# Side-chain requirements at a nanobody interface with a Bacillota Se/S carrier-like protein

## The starting design and its pose

The starting design was a 120-residue nanobody (VHH), modelled against a putative Se/S carrier protein-like domain-containing protein from Bacillota.

Target sequence: MDTKSYYAMTFYNTTDTMQTEKKAKALFPIRVMPTPRAVSVSCGLAIRFEGEDEAAYTEFAKNLTVPVGLYHIEPDESGEMRSRAIFVREP

Starting nanobody sequence: QVQLQESGGGLVQPGGSLRLSCAASGFTISDYNMYWVRQAPEKGLEWVSLILEGSGDTYYKDSVKGRFTVSRDNAKNTLYLQMNSLKPEDAAQYYCATEIKEGGRPRAYRGQGTQVTVSS

The two are predicted to dock like this:
Amino acid sequence: MDTKSYYAMTFYNTTDTMQTEKKAKALFPIRVMPTPRAVSVSCGLAIRFEGEDEAAYTEFAKNLTVPVGLYHIEPDESGEMRSRAIFVREP
Amino acid sequence: QVQLQESGGGLVQPGGSLRLSCAASGFTISDYNMYWVRQAPEKGLEWVSLILEGSGDTYYKDSVKGRFTVSRDNAKNTLYLQMNSLKPEDAAQYYCATEIKEGGRPRAYRGQGTQVTVSS
Repeated sequence: MDTKSYYAMTFYNTTDTMQTEKKAKALFPIRVMPTPRAVSVSCGLAIRFEGEDEAAYTEFAKNLTVPVGLYHIEPDESGEMRSRAIFVREP
Repeated sequence: QVQLQESGGGLVQPGGSLRLSCAASGFTISDYNMYWVRQAPEKGLEWVSLILEGSGDTYYKDSVKGRFTVSRDNAKNTLYLQMNSLKPEDAAQYYCATEIKEGGRPRAYRGQGTQVTVSS
């Protein structure tokens, strides 16, 4: 029901998700979630940022060495989740 | 072909325990990261627990840490979730899942789920 927009960081394997979670939680309020369907990546676990500091999240993503995606996720009024890609490093 | 079959769900009182099983076929579970997710009515999927390929290192969502234990039996190719001290907020359909690379990109597989109901 709650359709608030948020920032999500996605990965190509769950090992990278959990290793990045260690680094990210030292800097930002975050939680782990299943990768949003709005992102065309097939599956896995993602990091949700609880804050709104896109610039800080982008710099954090750029300093990682693993394949990673950073997206803004926003539901529309019908409840469909949509994504805007901010930074993507392909495998 | 990859298949995952969850079982062991049921009705339990608060404070009770259940053990979920996830029988896997079409792949060797110790070669892949395996995880549990759950879905309560009117909520999205929520990650619960992960066990890493090889090492078997485990990770838990904060709210279940200390109460839930993920494990695997490689001889039976089966993943388990031991749930103790169950709370009403743990009631959900539980799914086991994995990621398998196909054509160079990860693809997730998930079973049909097993229902856990917690009521006083």

All structures and binding effects described here were predicted computationally, and none was measured in an experiment. Residues were numbered sequentially along each chain, without an antibody numbering scheme.

The nanobody met the target with both its framework and its complementarity-determining regions (CDRs). Framework Trp47 lay against a hydrophobic patch formed by target Met18, in a helix, and target Val32 and Leu45, in strands. The binder's own Leu45 rested on target Pro34. From CDR1, Asn33 formed a hydrogen bond with target Thr14, and Tyr35 leaned on target Leu45. From CDR2, Leu50 touched target Thr14 and Met18, while Tyr59 also met that methionine.

## The CDR loops across the target face

The first mutant carried K101Y, which replaced a CDR3 lysine that had no lasting contact with the target. The predicted effect on affinity was beneficial, and the mutant became the best design so far. Tyr101 only grazed target Tyr12, but binder Pro106 now settled against target Cys43. The tyrosine may therefore have helped more through the positioning of CDR3 than through its own contact.

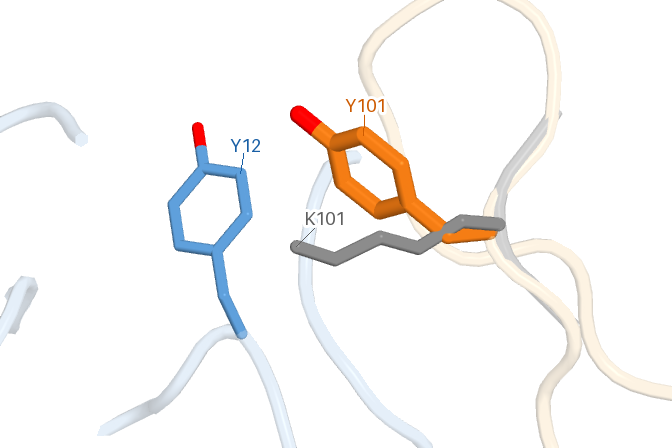
The K101Y site beside target Tyr12, with the old side chain in gray, the new one in orange and the target in blue. Only one of the repeated predictions is pictured each time, with dashes for its possible hydrogen bonds; only those that persist from model to model count as bonds in the text.

N33L, L50T and E102T were then introduced together. In the best design so far, binder Asn33 hydrogen-bonded to target Thr14 and Thr15, Leu50 covered target Thr14 and Met18, and Glu102 in CDR3 had no regular partner. The combination lowered predicted affinity and was dropped. Leu33 touched Thr14 without the hydrogen bonds, Thr50 scarcely reached target Met18 and Leu45, and Thr102 remained free. Binder Arg105 and Pro106 lost target Val41 and Ser42, respectively, and binder Asp62 approached the similarly charged target Glu21. Both polar and hydrophobic losses probably contributed, although their shares could not be separated.

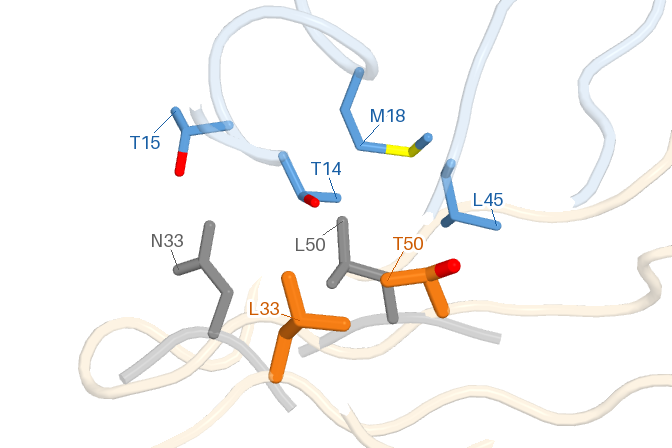
N33L and L50T, shown with target Thr14, Thr15, Met18 and Leu45.

The next mutant combined Y35K, Y101I and R105K. Binder Tyr35 had rested on target Thr14 and Leu45, Tyr101 had brushed target Tyr12, and Arg105 had lain against target Val41. Following these mutations, modelled binding was greatly reduced. No reliable pose emerged, so the new contacts were unknown. Placing a charged lysine beside the hydrophobic target Leu45 was a plausible cause, but this mutant did not isolate it.

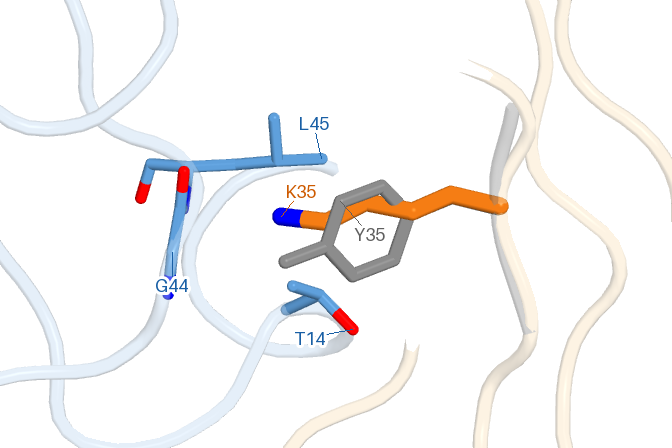
Y35K laid onto the earlier design's pose, with target Thr14, Gly44 and Leu45.

Y59I exchanged the CDR2 tyrosine lying against target Met18 for a smaller, branched side chain. Compared with the best design so far, this mutant was expected to bind more weakly. Ile59 still touched Met18, so the contacts alone did not explain the result. Methionine often interacts favorably with aromatic rings, and an aliphatic side chain may have been a poorer partner.

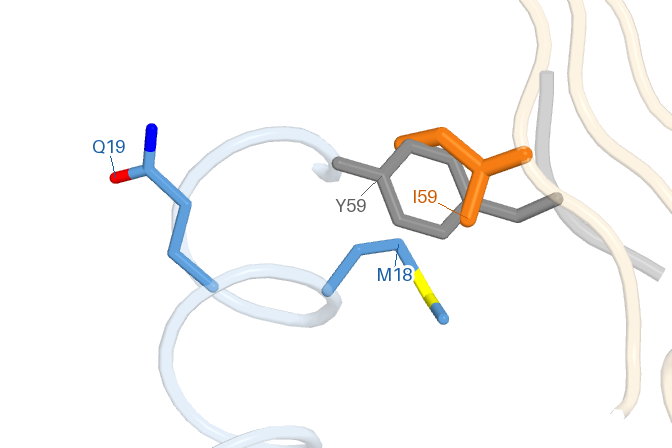
Y59I, shown with target Met18 and Gln19.

## CDR3 and the target loop from Val41 to Gly44

E99M altered a CDR3 glutamate that sat against target Cys43 and hydrogen-bonded to the backbone of target Gly44. Its computed effect on affinity was strongly detrimental, and the mutant could not be placed on the target with confidence. Methionine has roughly the reach of glutamate but is uncharged and a poor hydrogen-bond acceptor. The result suggested that the carboxylate mattered at this loop, and that filling the space was insufficient.

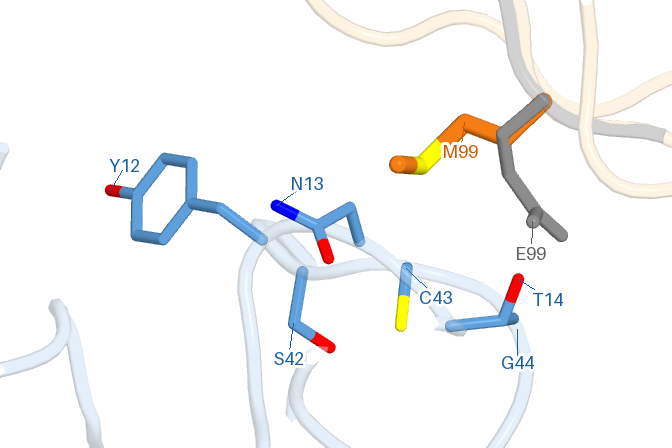
E99M laid onto the earlier design's pose, among target Tyr12, Asn13, Thr14, Ser42, Cys43 and Gly44.

R105K was next tested alone, at the CDR3 position that touched target Val41. It left predicted affinity about the same, and arginine was retained. Lys105 made the same contact, presumably because either residue could lay the hydrocarbon part of its side chain against the valine. This also made R105K an unlikely source of the large loss seen when it accompanied Y35K and Y101I.

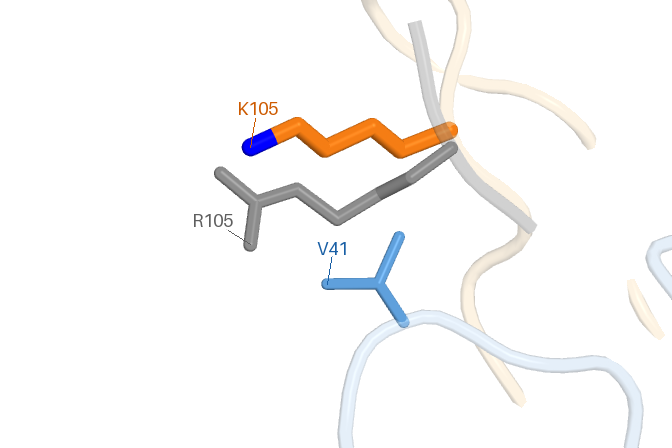
R105K, shown with target Val41.

## Around the target helix and the neighboring strands

N33P, L50R and Y59W together changed the binder residues facing the target helix. Asn33 had bonded to target Thr14 and Thr15, Leu50 had touched Thr14 and Met18, and Tyr59 had met Met18. After these mutations, predicted binding was much reduced, and no dependable pose was obtained. Proline lacked the side-chain amide, arginine brought charge to a hydrophobic contact, and tryptophan added bulk, any of which might have disturbed the fit.

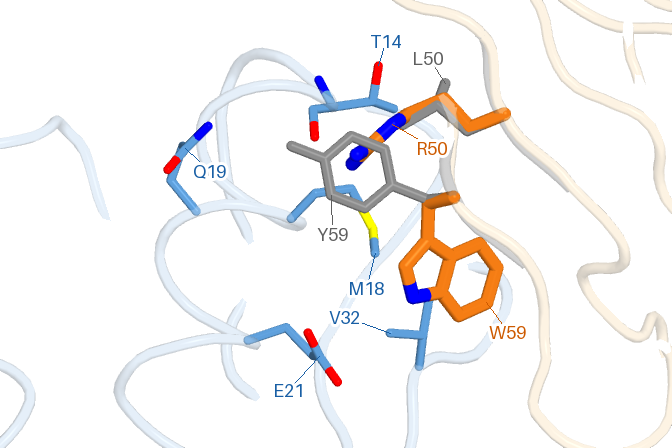
L50R and Y59W laid onto the earlier design's pose, with target Thr14, Met18, Gln19, Glu21 and Val32.

N33G removed the CDR1 side chain that hydrogen-bonded to target Thr14 and Thr15. The mutant was expected to hold the target less tightly than the best design so far. Gly33 kept only a glancing contact with Thr14, and binder Arg105 parted from target Val41. The missing hydrogen bonds were the simplest explanation, although glycine may also have loosened the loop.

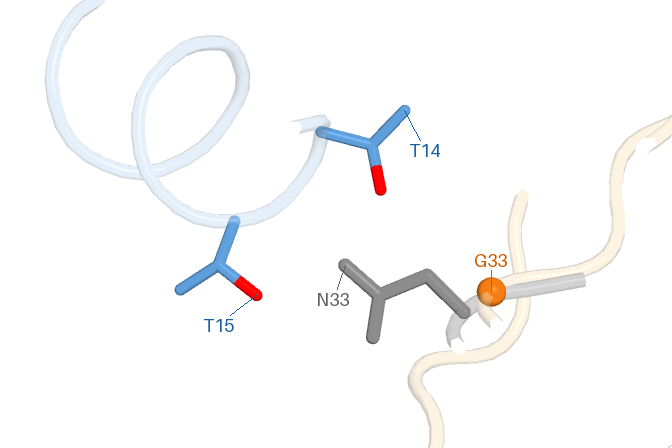
N33G, shown with target Thr14 and Thr15.

Y35S put a small polar residue in place of the CDR1 ring that lay against target Thr14 and Leu45. The modelled effect on affinity was detrimental. Ser35 made no persistent contact with the target. Serine retained a hydroxyl group but apparently lacked the reach and broad surface with which tyrosine bridged the helix and the strand.

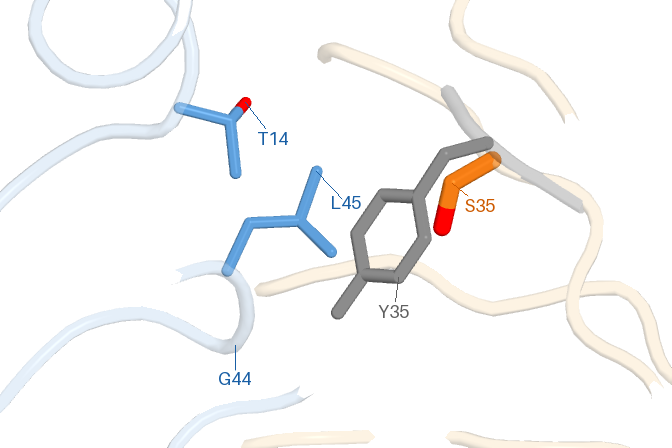
Y35S, shown with target Thr14, Gly44 and Leu45.

N33T substituted another small polar residue for the binder asparagine bonded to target Thr14 and Thr15. This mutation lowered computed affinity and left the pose uncertain. Threonine can form hydrogen bonds, but it is shorter and branches close to the backbone. Together with the glycine mutant, it suggested that the site depended on the length and geometry of the asparagine amide.

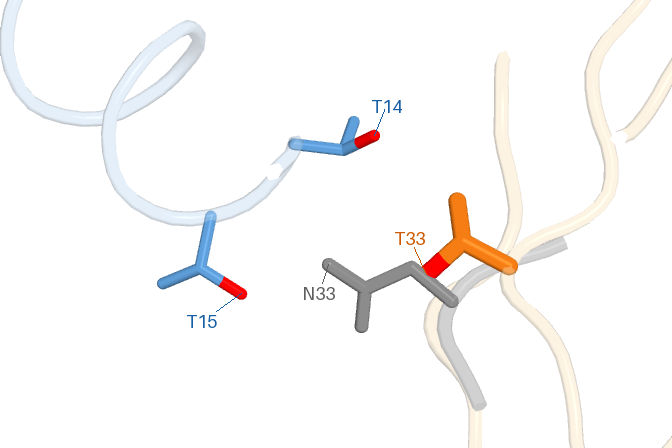
N33T, shown with target Thr14 and Thr15.

Another mutant joined L50F in CDR2 with Y101P and P106L in CDR3. Binder Leu50 had covered target Thr14 and Met18, Tyr101 had grazed target Tyr12, and Pro106 had nestled against target Tyr12, Ser42 and Cys43. Following the combined change, predicted binding was reduced, and no trustworthy pose remained to inspect. Adding one proline and removing another could have reshaped CDR3, while phenylalanine could have crowded the helix. Neither possibility was tested separately.

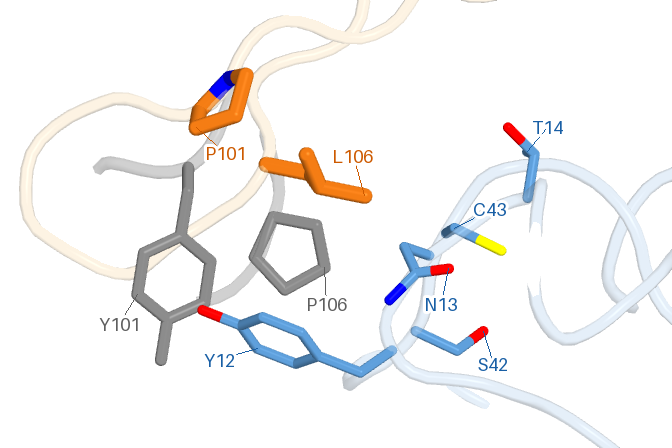
P106L and Y101P, shown with target Tyr12, Asn13, Thr14, Ser42 and Cys43.

Y35Q replaced the binder tyrosine resting on target Thr14 and Leu45 with a flexible amide. Relative to the best design so far, the mutant was expected to bind far more weakly. Its placement on the target was unresolved. Although glutamine reaches farther than serine, it fared worse, which implied that length could not substitute for an aromatic surface beside the leucine.

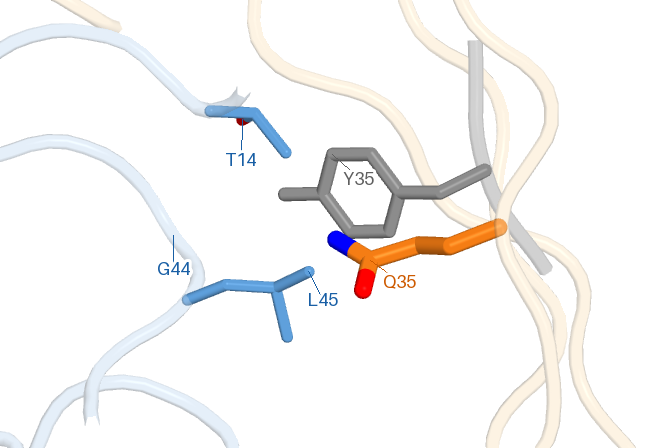
Y35Q, shown with target Thr14, Gly44 and Leu45.

## The surface around target Cys43, Gly44 and Leu45

G56S, E99D and Y101K were made together, with Y101K restoring the starting lysine. Binder Gly56 in CDR2 had no stable contact, Glu99 engaged target Cys43 and the Gly44 backbone, and Tyr101 lightly touched target Tyr12. The predicted effect on affinity was strongly beneficial, and all three mutations were carried forward in the new best design so far. Asp99 preserved both the Cys43 contact and the Gly44 hydrogen bond, whereas Ser56 and Lys101 had no consistent partners.

The contacts thus offered no clear explanation for the gain. The shorter aspartate might have made the same bond with less strain or less loss of flexibility, and serine might have steadied CDR2. The reversion seemed a less likely cause, since tyrosine had earlier outperformed lysine, but no single mutation could be credited.

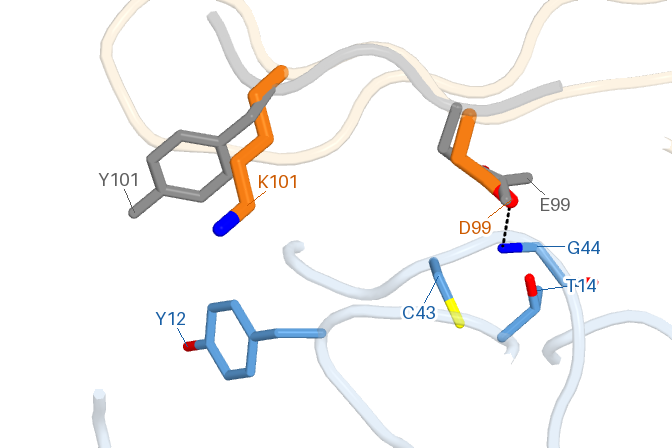
E99D and Y101K, shown with target Tyr12, Thr14, Cys43 and Gly44.

On this background, Y35N, D99I and P106L were combined. Binder Tyr35 had touched target Leu45, Asp99 had engaged target Cys43 and Gly44, and Pro106 had met target Tyr12, Ser42 and Cys43. The set sharply lowered predicted affinity and yielded no credible pose. An aromatic ring, a carboxylate and a backbone constraint were removed at once, and each loss may have contributed.

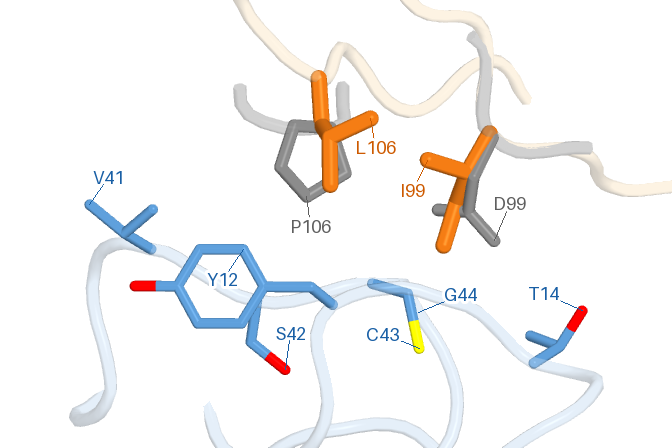
P106L and D99I laid onto the earlier design's pose, with target Tyr12, Thr14, Val41, Ser42, Cys43 and Gly44.

D99Y alone replaced the binder aspartate that touched target Cys43 and bonded to the Gly44 backbone. Following this mutation, computed binding was greatly reduced. Tyr99 lay against Gly44 and still hydrogen-bonded to its backbone, but the nanobody shifted. Binder Asn33 lost its bond to target Thr15, while Arg105 and Pro106 left target Val41 and Tyr12, respectively. Binder Tyr35 gained a hydrogen bond to target Thr14, and binder Asp62 formed a salt bridge with target Lys25 while nearing the negatively charged target Glu21. The Gly44 bond alone was evidently insufficient, and the bulky ring probably displaced the surrounding interface.

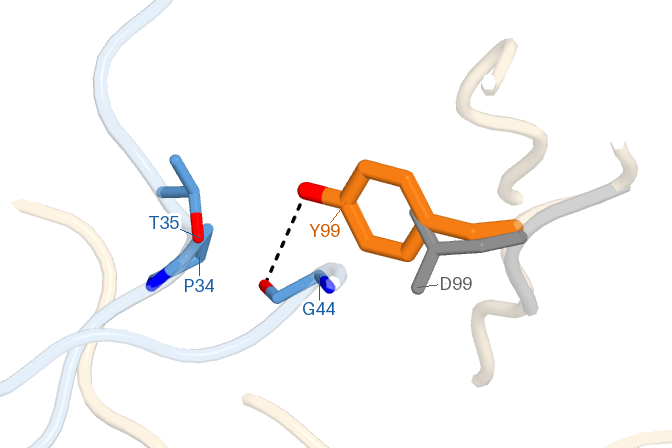
D99Y with the old binder laid onto the new pose, beside target Pro34, Thr35 and Gly44.

Y35N was also examined alone, removing the binder ring from its contact with target Leu45. This mutant was expected to bind much more weakly than the best design so far. Asn35 hardly reached the leucine, and the pose moved. Binder Asn33 lost its bond to target Thr15, Asp99 left target Cys43, and Arg105 left target Val41. Y35N was therefore sufficient for a large predicted loss without D99I or P106L, perhaps because the ring helped to seat both CDR1 and CDR3.

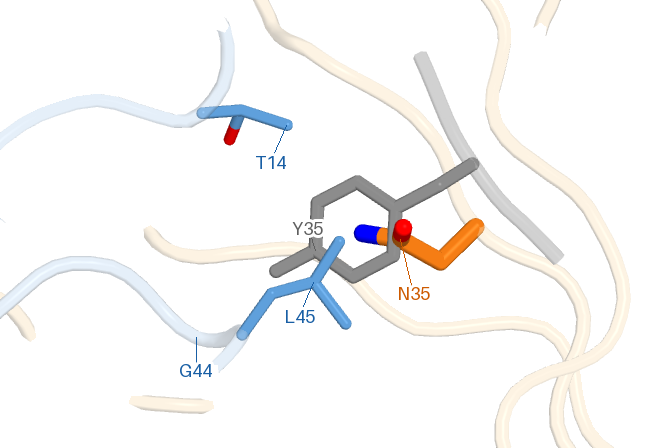
Y35N, shown with target Thr14, Gly44 and Leu45.

## The interface as a whole

The best design overall was the mutant produced by G56S, E99D and Y101K. Because position 101 had returned to lysine, it differed from the start only by G56S and E99D.

Final nanobody sequence: QVQLQESGGGLVQPGGSLRLSCAASGFTISDYNMYWVRQAPEKGLEWVSLILEGSSDTYYKDSVKGRFTVSRDNAKNTLYLQMNSLKPEDAAQYYCATDIKEGGRPRAYRGQGTQVTVSS

Its predicted binding was far better than that of the starting design, although the interface was modelled with only moderate confidence. Along the target helix, binder Tyr59 reached Lys22 as well as Met18, and binder Lys65 lay close to target Lys25, a possible source of repulsion.

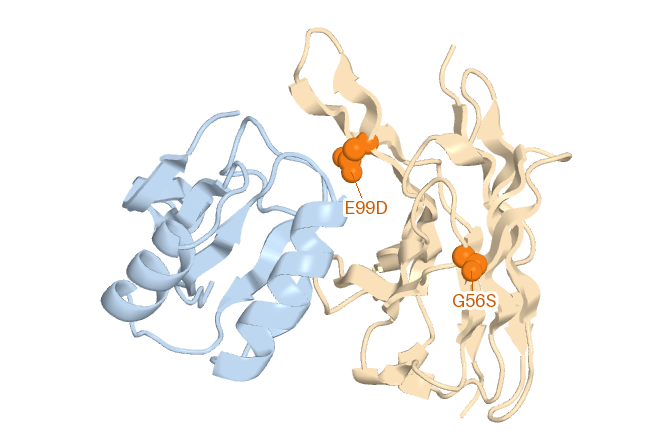
The whole final complex, with the target in pale blue, the binder in pale orange and the side chains changed by G56S and E99D as orange spheres.

Taken together, the predictions favored a hydrophobic center flanked by closely fitted polar contacts. At the center, they favored tyrosine at binder position 35 against target Leu45, and tyrosine over isoleucine at position 59 against target Met18. Binder Leu50, Trp47 and Leu45 completed this surface, although Leu50 was changed only in combinations and the framework pair was never varied.

On the polar side, the predictions favored asparagine at binder position 33 for target Thr14 and Thr15, and an acidic residue at position 99 for target Cys43 and the Gly44 backbone, with aspartate in the best design. Binder position 105 accepted arginine or lysine against target Val41. Binder Pro106 fitted against target Tyr12, Ser42 and Cys43, but its contribution, like that of Ser56, was never isolated. The changes to avoid, according to the predictions, were above all polar, nonaromatic replacements for Tyr35 and hydrophobic or bulky residues at position 99, followed by loss of the Asn33 amide or the Tyr59 ring.